Redesigning a nanobody against a PTS EIIB domain

An alanine, offering only a methyl group near the end of a helix, sits amid the site examined here, between a greasy leucine and an acidic loop. The target is a PTS EIIB type-1 domain-containing protein from Aerococcaceae, and the binder is a 112-residue nanobody. Every structure and effect described is computed, and none rests on a binding measurement.

Target sequence: MDNSQIATQIVENIGKENIIDFTKCATRLRFKVKDESIINSALIEALDGVSGTTFLNNQFQVFVALGKIQKVFEEVKAIV

Starting nanobody: EVQLVESGGGLVQAGGSLRLSCVASGITIEDNVMAWYRQPPGNERDWVATIYEGGTAYADSVKGRFTVSRDNAKNTLYLQMNSLEPEDTATYYCWDKKNDIWGQGTLVTVSS

Computed backbone of the complex, before any changes:
């Protein structure tokens, strides 16, 4: 999957209108959401370049491969 | 030895259907995250569909026309392709995420 497809699938399976804001750290995309129960975390974890998800510190967090995370973050910015 | 082997490609007229198979050996694919990718002639490899324990996902360009499934007893992943278009012409590859292995591909040519 290219970085644009990864970003698109992440945003669609969180729900674009479900995202309040988002940031990143070195290893994770971090999303503040309205309703965590509608997130399809299983699909997001299945994506090529994603190694896992968690809900921590009132954020939905997506672990993205180090070589991809900055570019995927930029693609998320382009569609949110 | 771990292998994925795709088959079922060929020449088909636009509007037609094909079913691709990906037979796994040396691993069990049950509950694995698996995907189909395709590489159109002269282009980069594009994601087509993913199957995981909880469901399936599709690229927008194939949604409603393609269906990914698997038969755990036969250790085989399938891609049912309906309403084929010339743009679907590509070499199709299966991928197993857990082992990060690819098949060698099967060529699908869709003519008008």
């Amino acid at each position: 999957m290219d970085n644009s497809q990864i970003a698109t699938q992440i945003v669609e399976n969180i729900g674009k209108e479900n995202i309040i804001d988002f940031t990143k750290c070195a290893t994770r995309l971090r999303f503040k959401v309205k309703d965590e129960s509608i997130i399809n975390s299983a699909l997001i974890e299945a994506l090529d370049g994603v190694s896992g998800t968690t809900f921590l510190n009132n954020q939905f967090q997506v672990f993205v491969a180090l070589g991809k995370i900055q570019k995927v973050f930029e693609e998320v910015k382009a569609i949110v | 030895e771990v292998q994925l082997v795709e088959s079922g490609g060929g020449l088909v007229q636009a509007g037609g259907s094909l079913r691709l198979s990906c037979v796994a050996s040396g691993i069990t694919i049950e509950d694995n995250v698996m995907a189909w990718y395709r590489q159109p002639p002269g282009n980069e490899r594009d994601w087509v569909a993913t199957i995981y324990e909880g469901g399936t996902a599709y690229a927008d360009s194939v949604k409603g026309r393609f269906t990914v499934s698997r038969d755990n007893a036969k250790n085989t992943l399938y891609l049912q392709m309906n309403s084929l278009e010339p743009e679907d012409t590509a070499t199709y590859y299966c991928w197993d995420k857990k082992n990060d292995i690819w098949g060698q591909g099967t060529l699908v040519t869709v003519s008008s």

Numbering runs sequentially along each chain rather than by an antibody scheme. Initially, the nanobody's framework meets target Met1, Gln5, Gln9 and Asp48, while its CDR loops meet the stretch from target Asn40 to Val50. All swaps are in the nanobody, and each variant is compared with the template, the best design so far.

1. Three CDR2 swaps are made: threonine 50 to isoleucine, tyrosine 52 to glutamine and alanine 57 to glutamate. Thr50 grazes target Ala46, Ala57 touches target Leu43, and Tyr52 covers target Ala42, Leu43 and Ala46 while hydrogen-bonding to Asn40. Predicted affinity falls sharply. No reliable pose emerges; a charge beside the nonpolar leucine is one possible cause.

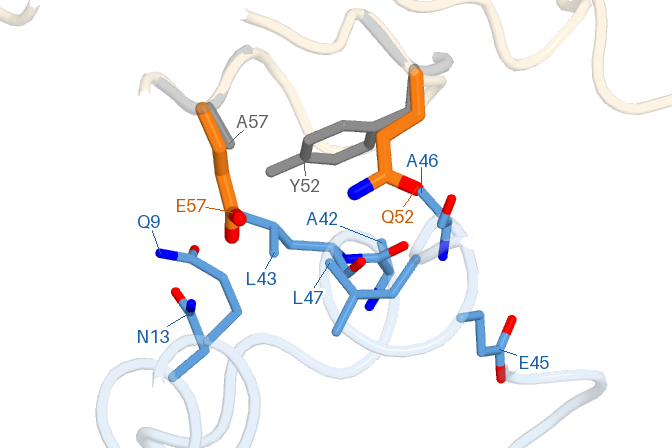
Tyrosine 52 to glutamine and alanine 57 to glutamate, overlaid on the template's pose near target Ala42, Leu43 and Ala46, with old side chains gray, new ones orange and target residues blue. In every panel, a dashed line is a polar contact in that particular model; only those that persist from model to model count as bonds in the text.

2. This variant takes glutamate 53 to lysine and threonine 56 to serine in CDR2, and aspartate 100 to asparagine in CDR3. Only Thr56 reaches the target, brushing Leu43. The variant is predicted to bind better and becomes the template. Contacts at these positions are unchanged and do not explain the gain, though a more positive binder may suit a site bearing Glu45 and Asp48.

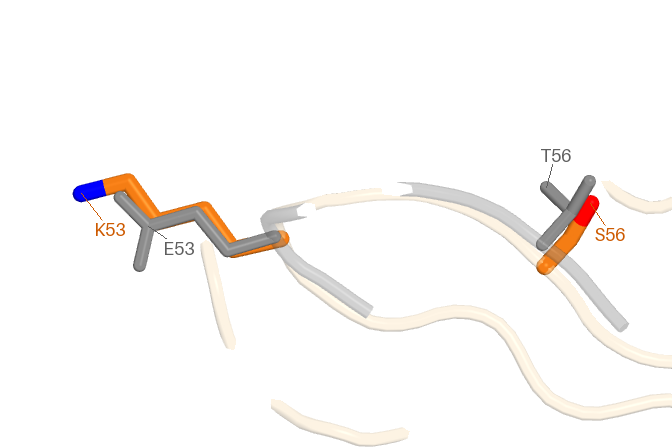
Threonine 56 to serine and glutamate 53 to lysine, with no target residue near enough to draw.

3. The swaps are valine 33 to serine in CDR1, with tyrosine 52 to methionine and alanine 59 to isoleucine in CDR2. Val33 and Tyr52 both rest on target Ala46, and Ala59 skims target Gln5. The predicted effect is strongly negative. The complex cannot be placed with confidence, perhaps because two neighbors of the target alanine change together.

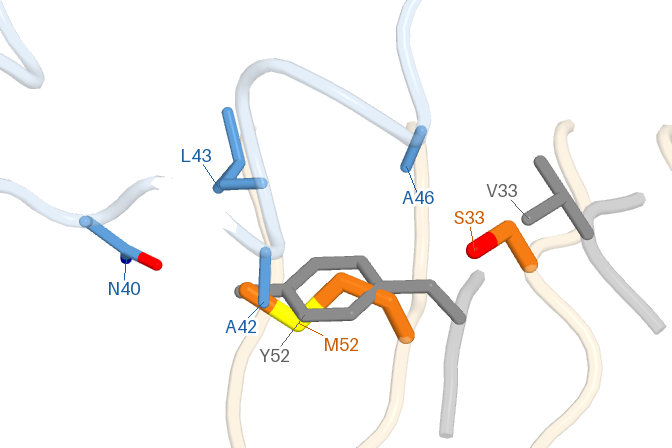
Tyrosine 52 to methionine and valine 33 to serine, beside target Asn40, Ala42, Leu43 and Ala46.

4. Next come isoleucine 29 to valine and valine 33 to alanine in CDR1, and glycine 55 to leucine in CDR2. Of the old residues, only Val33 makes steady contact, with target Ala46. Predicted affinity rises, and all three swaps enter the template. Leu55 now lies against target Asn40 and Leu43, although Tyr52 leaves Leu43. Ala33 still touches target Ala46, joined by the binder's Thr50 and Lys97. Plausibly the leucine buries more nonpolar surface while the smaller residue 33 lets the helix settle closer.

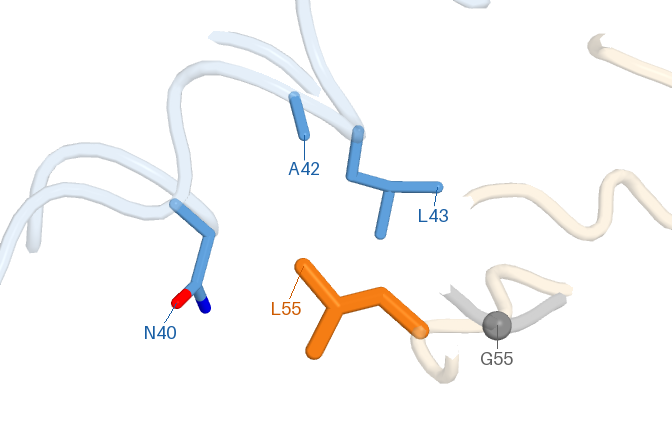
Glycine 55 to leucine, with target Asn40, Ala42 and Leu43.

5. Here the changes are tyrosine 52 to glutamine, tyrosine 58 to phenylalanine and lysine 97 to arginine. Tyr52 covers target Ala42 and Ala46, and Tyr58 in CDR2 grazes target Gln9. Lys97 in CDR3 touches target Ala46 and hydrogen-bonds to the backbone of Glu45, Leu47 and Val50. This combination is predicted to bind worse. Arg97 keeps those bonds and Gln52 adds target Leu43, so the contacts leave the loss unexplained.

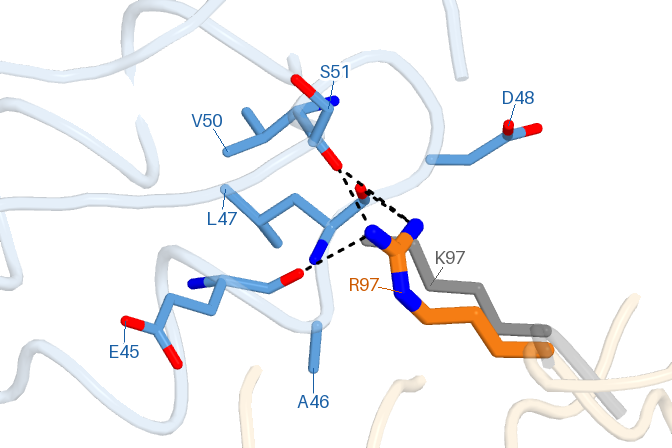
Lysine 97 to arginine, beside the target stretch from Glu45 to Ser51.

6. Within CDR2, the variant takes leucine 55 to glutamate, alanine 57 to glutamine and tyrosine 58 to serine. Leu55 and Ala57 share target Leu43, Leu55 also meets Asn40, and Tyr58 brushes Gln9. Predicted affinity falls. Glu55 gains a hydrogen bond to target Asn40, and Gln57 bonds to target Gln9 and Asn13. However, framework Tyr37 loses its bonds to target Met1 and Asp48, and framework Trp47 leaves Gln5. The new bonds seem to come at the price of a shifted framework.

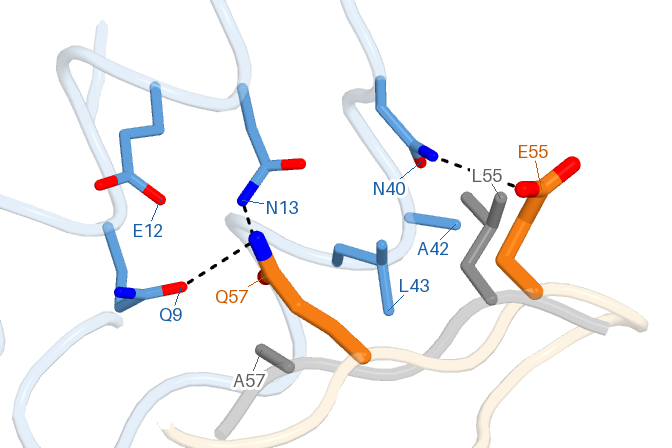
Leucine 55 to glutamate and alanine 57 to glutamine, with target Gln9, Asn13, Asn40 and Leu43.

7. The swaps are lysine 53 to glycine, tyrosine 58 to histidine and alanine 59 to leucine. In this template Lys53 leans on target Ala42, while the other two skim target Gln9 and Gln5. Predicted affinity drops steeply. Gly53 hardly reaches the target, and the same framework contacts vanish as in variant 6. Both variants replace Tyr58, whose ring may help support the pose.

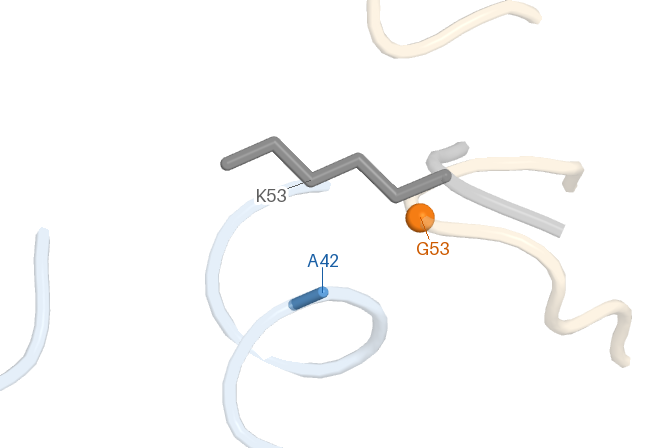
Lysine 53 to glycine, next to target Ala42.

8. This variant combines lysine 53 to tryptophan, leucine 55 to asparagine and lysine 97 to methionine. The old side chains meet target Ala42, the Asn40 and Leu43 pair, and the backbone around Leu47, respectively. It is predicted to bind much worse, and no dependable pose is found. Methionine resembles lysine in length but cannot donate hydrogen bonds to backbone carbonyls, a likely contributor.

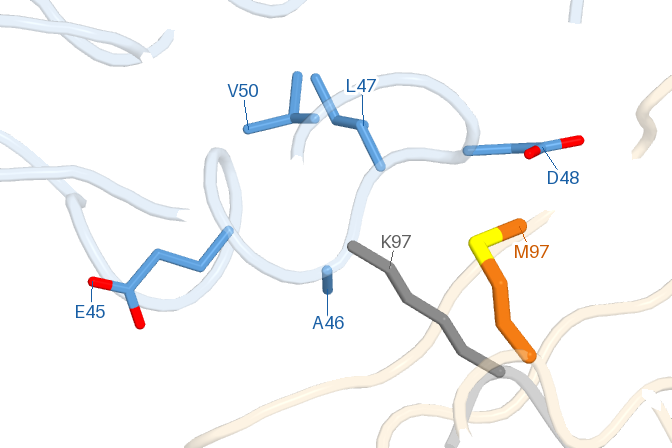
Lysine 97 to methionine, overlaid on the template's pose by target Glu45 to Asp48 and Val50.

9. The changes are alanine 33 to methionine, leucine 55 to arginine and tyrosine 58 to serine. Ala33 sits against target Ala46, Leu55 against Asn40 and Leu43, and Tyr58 lightly against Gln9. The predicted effect is heavily negative. With the pose uncertain, one can only suspect that methionine crowds the helix or that arginine suits the nonpolar patch poorly.

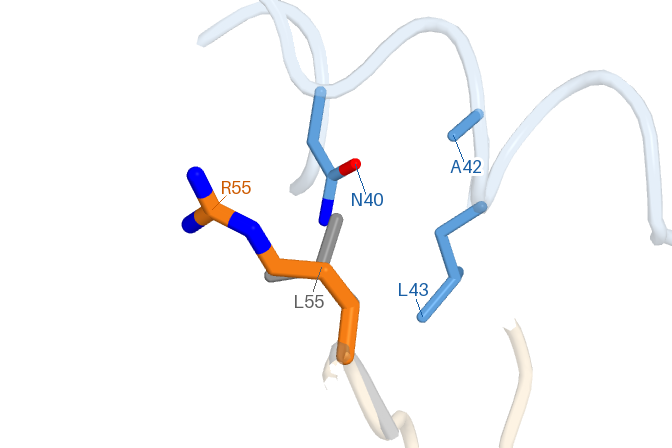
Leucine 55 to arginine, with target Asn40, Ala42 and Leu43.

10. Three swaps add hydrophobic character: lysine 53 to leucine, leucine 55 to phenylalanine and lysine 97 to leucine. Residues 53 and 55 originally touch the target from Asn40 to Leu43, and Lys97 bonds to its backbone. Predicted affinity falls a long way. No trustworthy arrangement appears, and extra nonpolar surface probably cannot replace the lysine's hydrogen bonds.

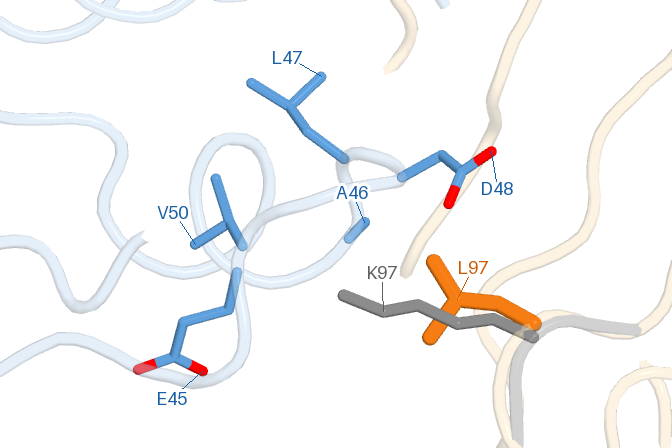
Lysine 97 to leucine, placed on the template's pose near target Glu45, Leu47 and Val50.

11. Three positions return to their starting residues: alanine 33 to valine, serine 56 to threonine and asparagine 100 to aspartate. Ala33 contacts target Ala46, Ser56 grazes target Leu43, and Asn100 has no steady partner. The variant is predicted to bind worse. Val33 still meets target Ala46, but Thr50 loses it, and Leu55 replaces Tyr52 on target Ala42. Valine may hold the helix slightly away, though the restored negative charge could also matter.

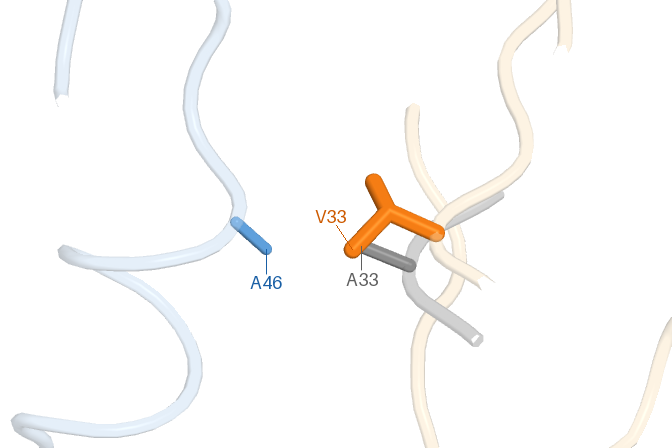
Alanine 33 to valine, facing target Ala46.

12. The swaps are alanine 33 to proline, tyrosine 52 to glutamine and serine 56 to alanine. Ala33 and Tyr52 share target Ala46, Tyr52 also covers Ala42, and Ser56 brushes Leu43. Predicted affinity is essentially unchanged, and the template stays. Pro33 keeps its contact, and Gln52 spans target Ala42, Leu43 and Ala46. Position 52 apparently need not be aromatic, which points suspicion toward the other swaps in variants 1 and 5.

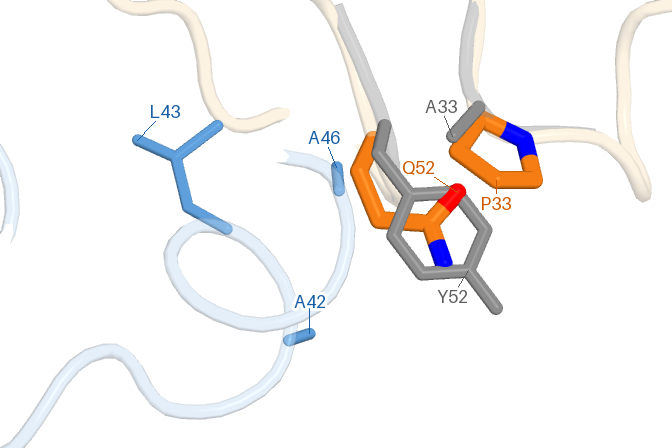
Tyrosine 52 to glutamine and alanine 33 to proline, with target Ala42, Leu43 and Ala46.

13. This variant takes tyrosine 52 to isoleucine, leucine 55 to methionine and lysine 97 to arginine. The first two cover the target from Asn40 to Ala46, and Lys97 holds the backbone beyond. The predicted effect is negative. Ile52 trades target Ala42 for Leu43, Met55 loses Leu43, and Thr50 leaves Ala46. Arg97 misses the bond to target Leu47, so its broad, flat tip may fit less well than lysine's compact amine.

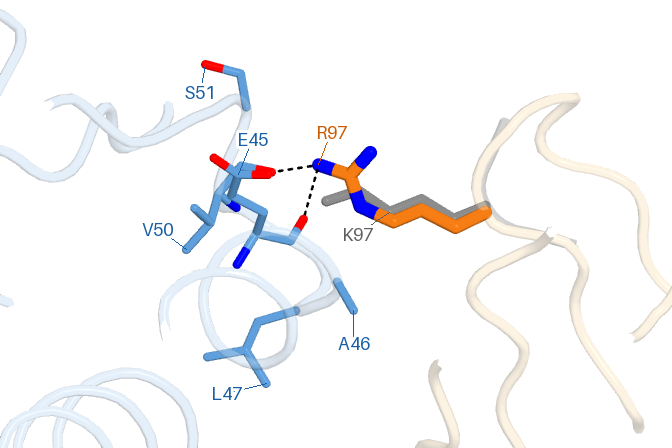
Lysine 97 to arginine, near target Glu45, Leu47, Val50 and Ser51.

14. The changes are threonine 50 to leucine and, in CDR3, tryptophan 95 to tyrosine and lysine 97 to tryptophan. Thr50 touches target Ala46, Trp95 lies against target Asp48, and Lys97 bonds to the neighboring backbone. Predicted affinity plunges. The pose is unresolved, but a bulky indole seems unlikely to reach the carbonyls as lysine does.

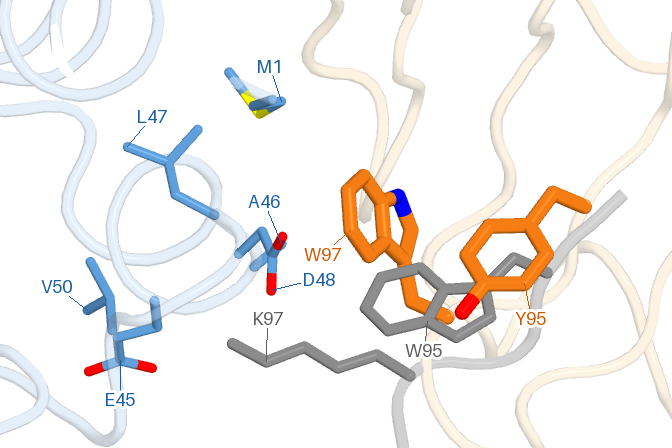
Lysine 97 to tryptophan and tryptophan 95 to tyrosine, with target Met1, Glu45, Asp48 and Val50.

15. Next are threonine 50 to isoleucine, tyrosine 52 to lysine and lysine 97 to leucine, replacing three side chains that all meet target Ala46. The variant is predicted to bind far worse. No convincing complex forms, and a lysine at 52 presumably cannot take over the backbone bonds made from 97.

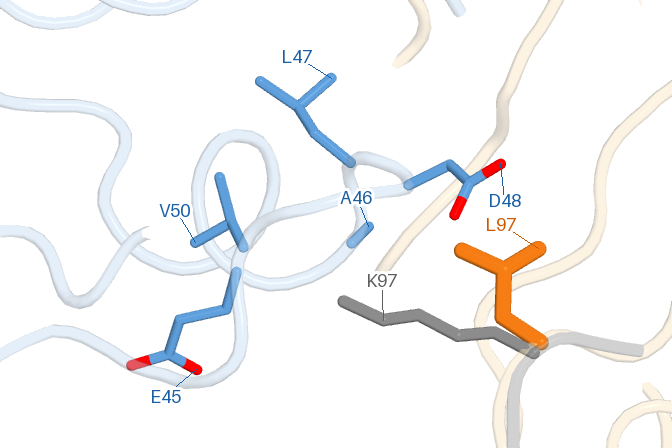
Lysine 97 to leucine, superimposed on the template's pose beside target Glu45, Ala46, Leu47 and Val50.

16. The swaps are threonine 50 to serine, leucine 55 to isoleucine and tyrosine 58 to glutamate. Thr50 meets target Ala46, Leu55 meets Asn40 and Leu43, and Tyr58 skims Gln9. Predicted affinity falls markedly. Ser50 loses target Ala46, Ile55 keeps only Leu43, and framework Tyr37 loses its bond to target Asp48. Even conservative swaps may loosen this patch, although the loss of the Tyr58 ring is again a suspect.

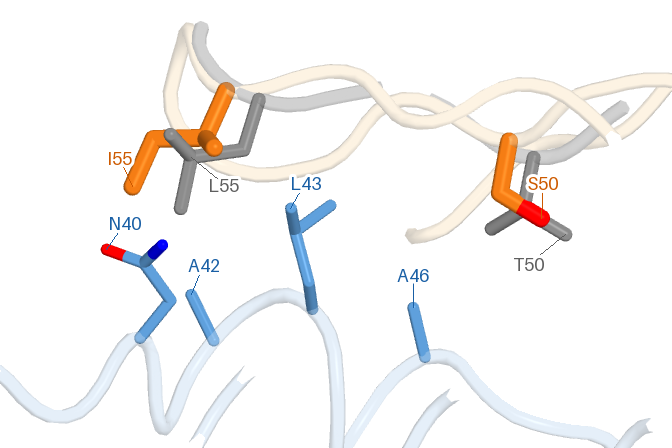
Leucine 55 to isoleucine and threonine 50 to serine, with target Asn40, Ala42, Leu43 and Ala46.

17. This variant combines threonine 50 to isoleucine, leucine 55 to phenylalanine and lysine 97 to proline. Thr50 and Leu55 rest on the target's Ala46 and Leu43, and Lys97 bonds to its backbone. The predicted effect is severely negative, with no secure pose. Proline offers no hydrogen-bond donor and may also distort CDR3.

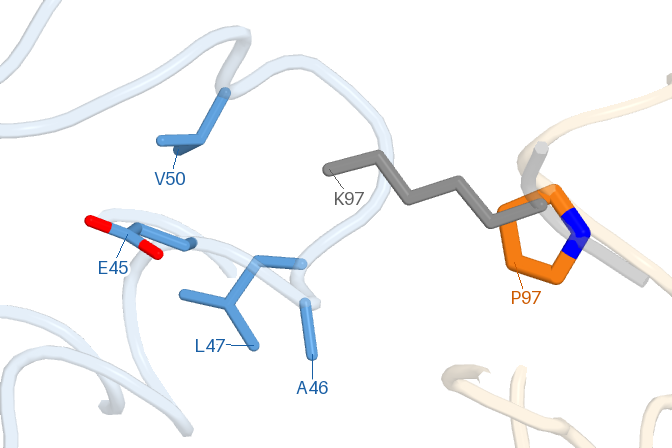
Lysine 97 to proline, laid onto the template's pose near target Glu45, Ala46, Leu47 and Val50.

The best design overall is variant 4, carrying Val29, Ala33, Lys53, Leu55, Ser56 and Asn100. It is predicted to bind far better than the starting nanobody, and its modelled interface is moderately confident.

Final nanobody: EVQLVESGGGLVQAGGSLRLSCVASGITVEDNAMAWYRQPPGNERDWVATIYKGLSAYADSVKGRFTVSRDNAKNTLYLQMNSLEPEDTATYYCWDKKNNIWGQGTLVTVSS

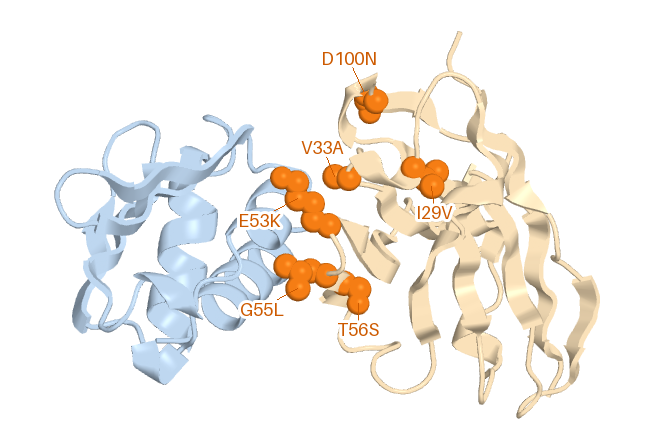
The whole final complex, with the target pale blue, the binder pale orange and side chains that differ from the start as orange spheres.

Because swaps always come in groups, preferences at single positions remain inferences. The predictions favor lysine at binder position 97, bonding to the target backbone at Glu45, Leu47 and Val50; every variant replacing it fares worse, even with arginine. Around target Ala46 they favor a compact residue at 33, threonine at 50, and tyrosine or perhaps glutamine at 52. Along target Asn40, Ala42 and Leu43 they favor lysine at 53, leucine at 55 and alanine at 57.

The favored pose also keeps binder Tyr37 bonded to target Met1 and Asp48, Trp47 against target Met1, Gln5 and Gln9, and Trp95 against target Asp48. Target Glu12 forms a salt bridge with binder Lys63 but lies near the like-charged Asp60, an arrangement no variant tests. The predictions argue against added negative charge, bulk at 33 or 50, replacing Tyr58, and new hydrogen bonds gained at the expense of the framework's contacts.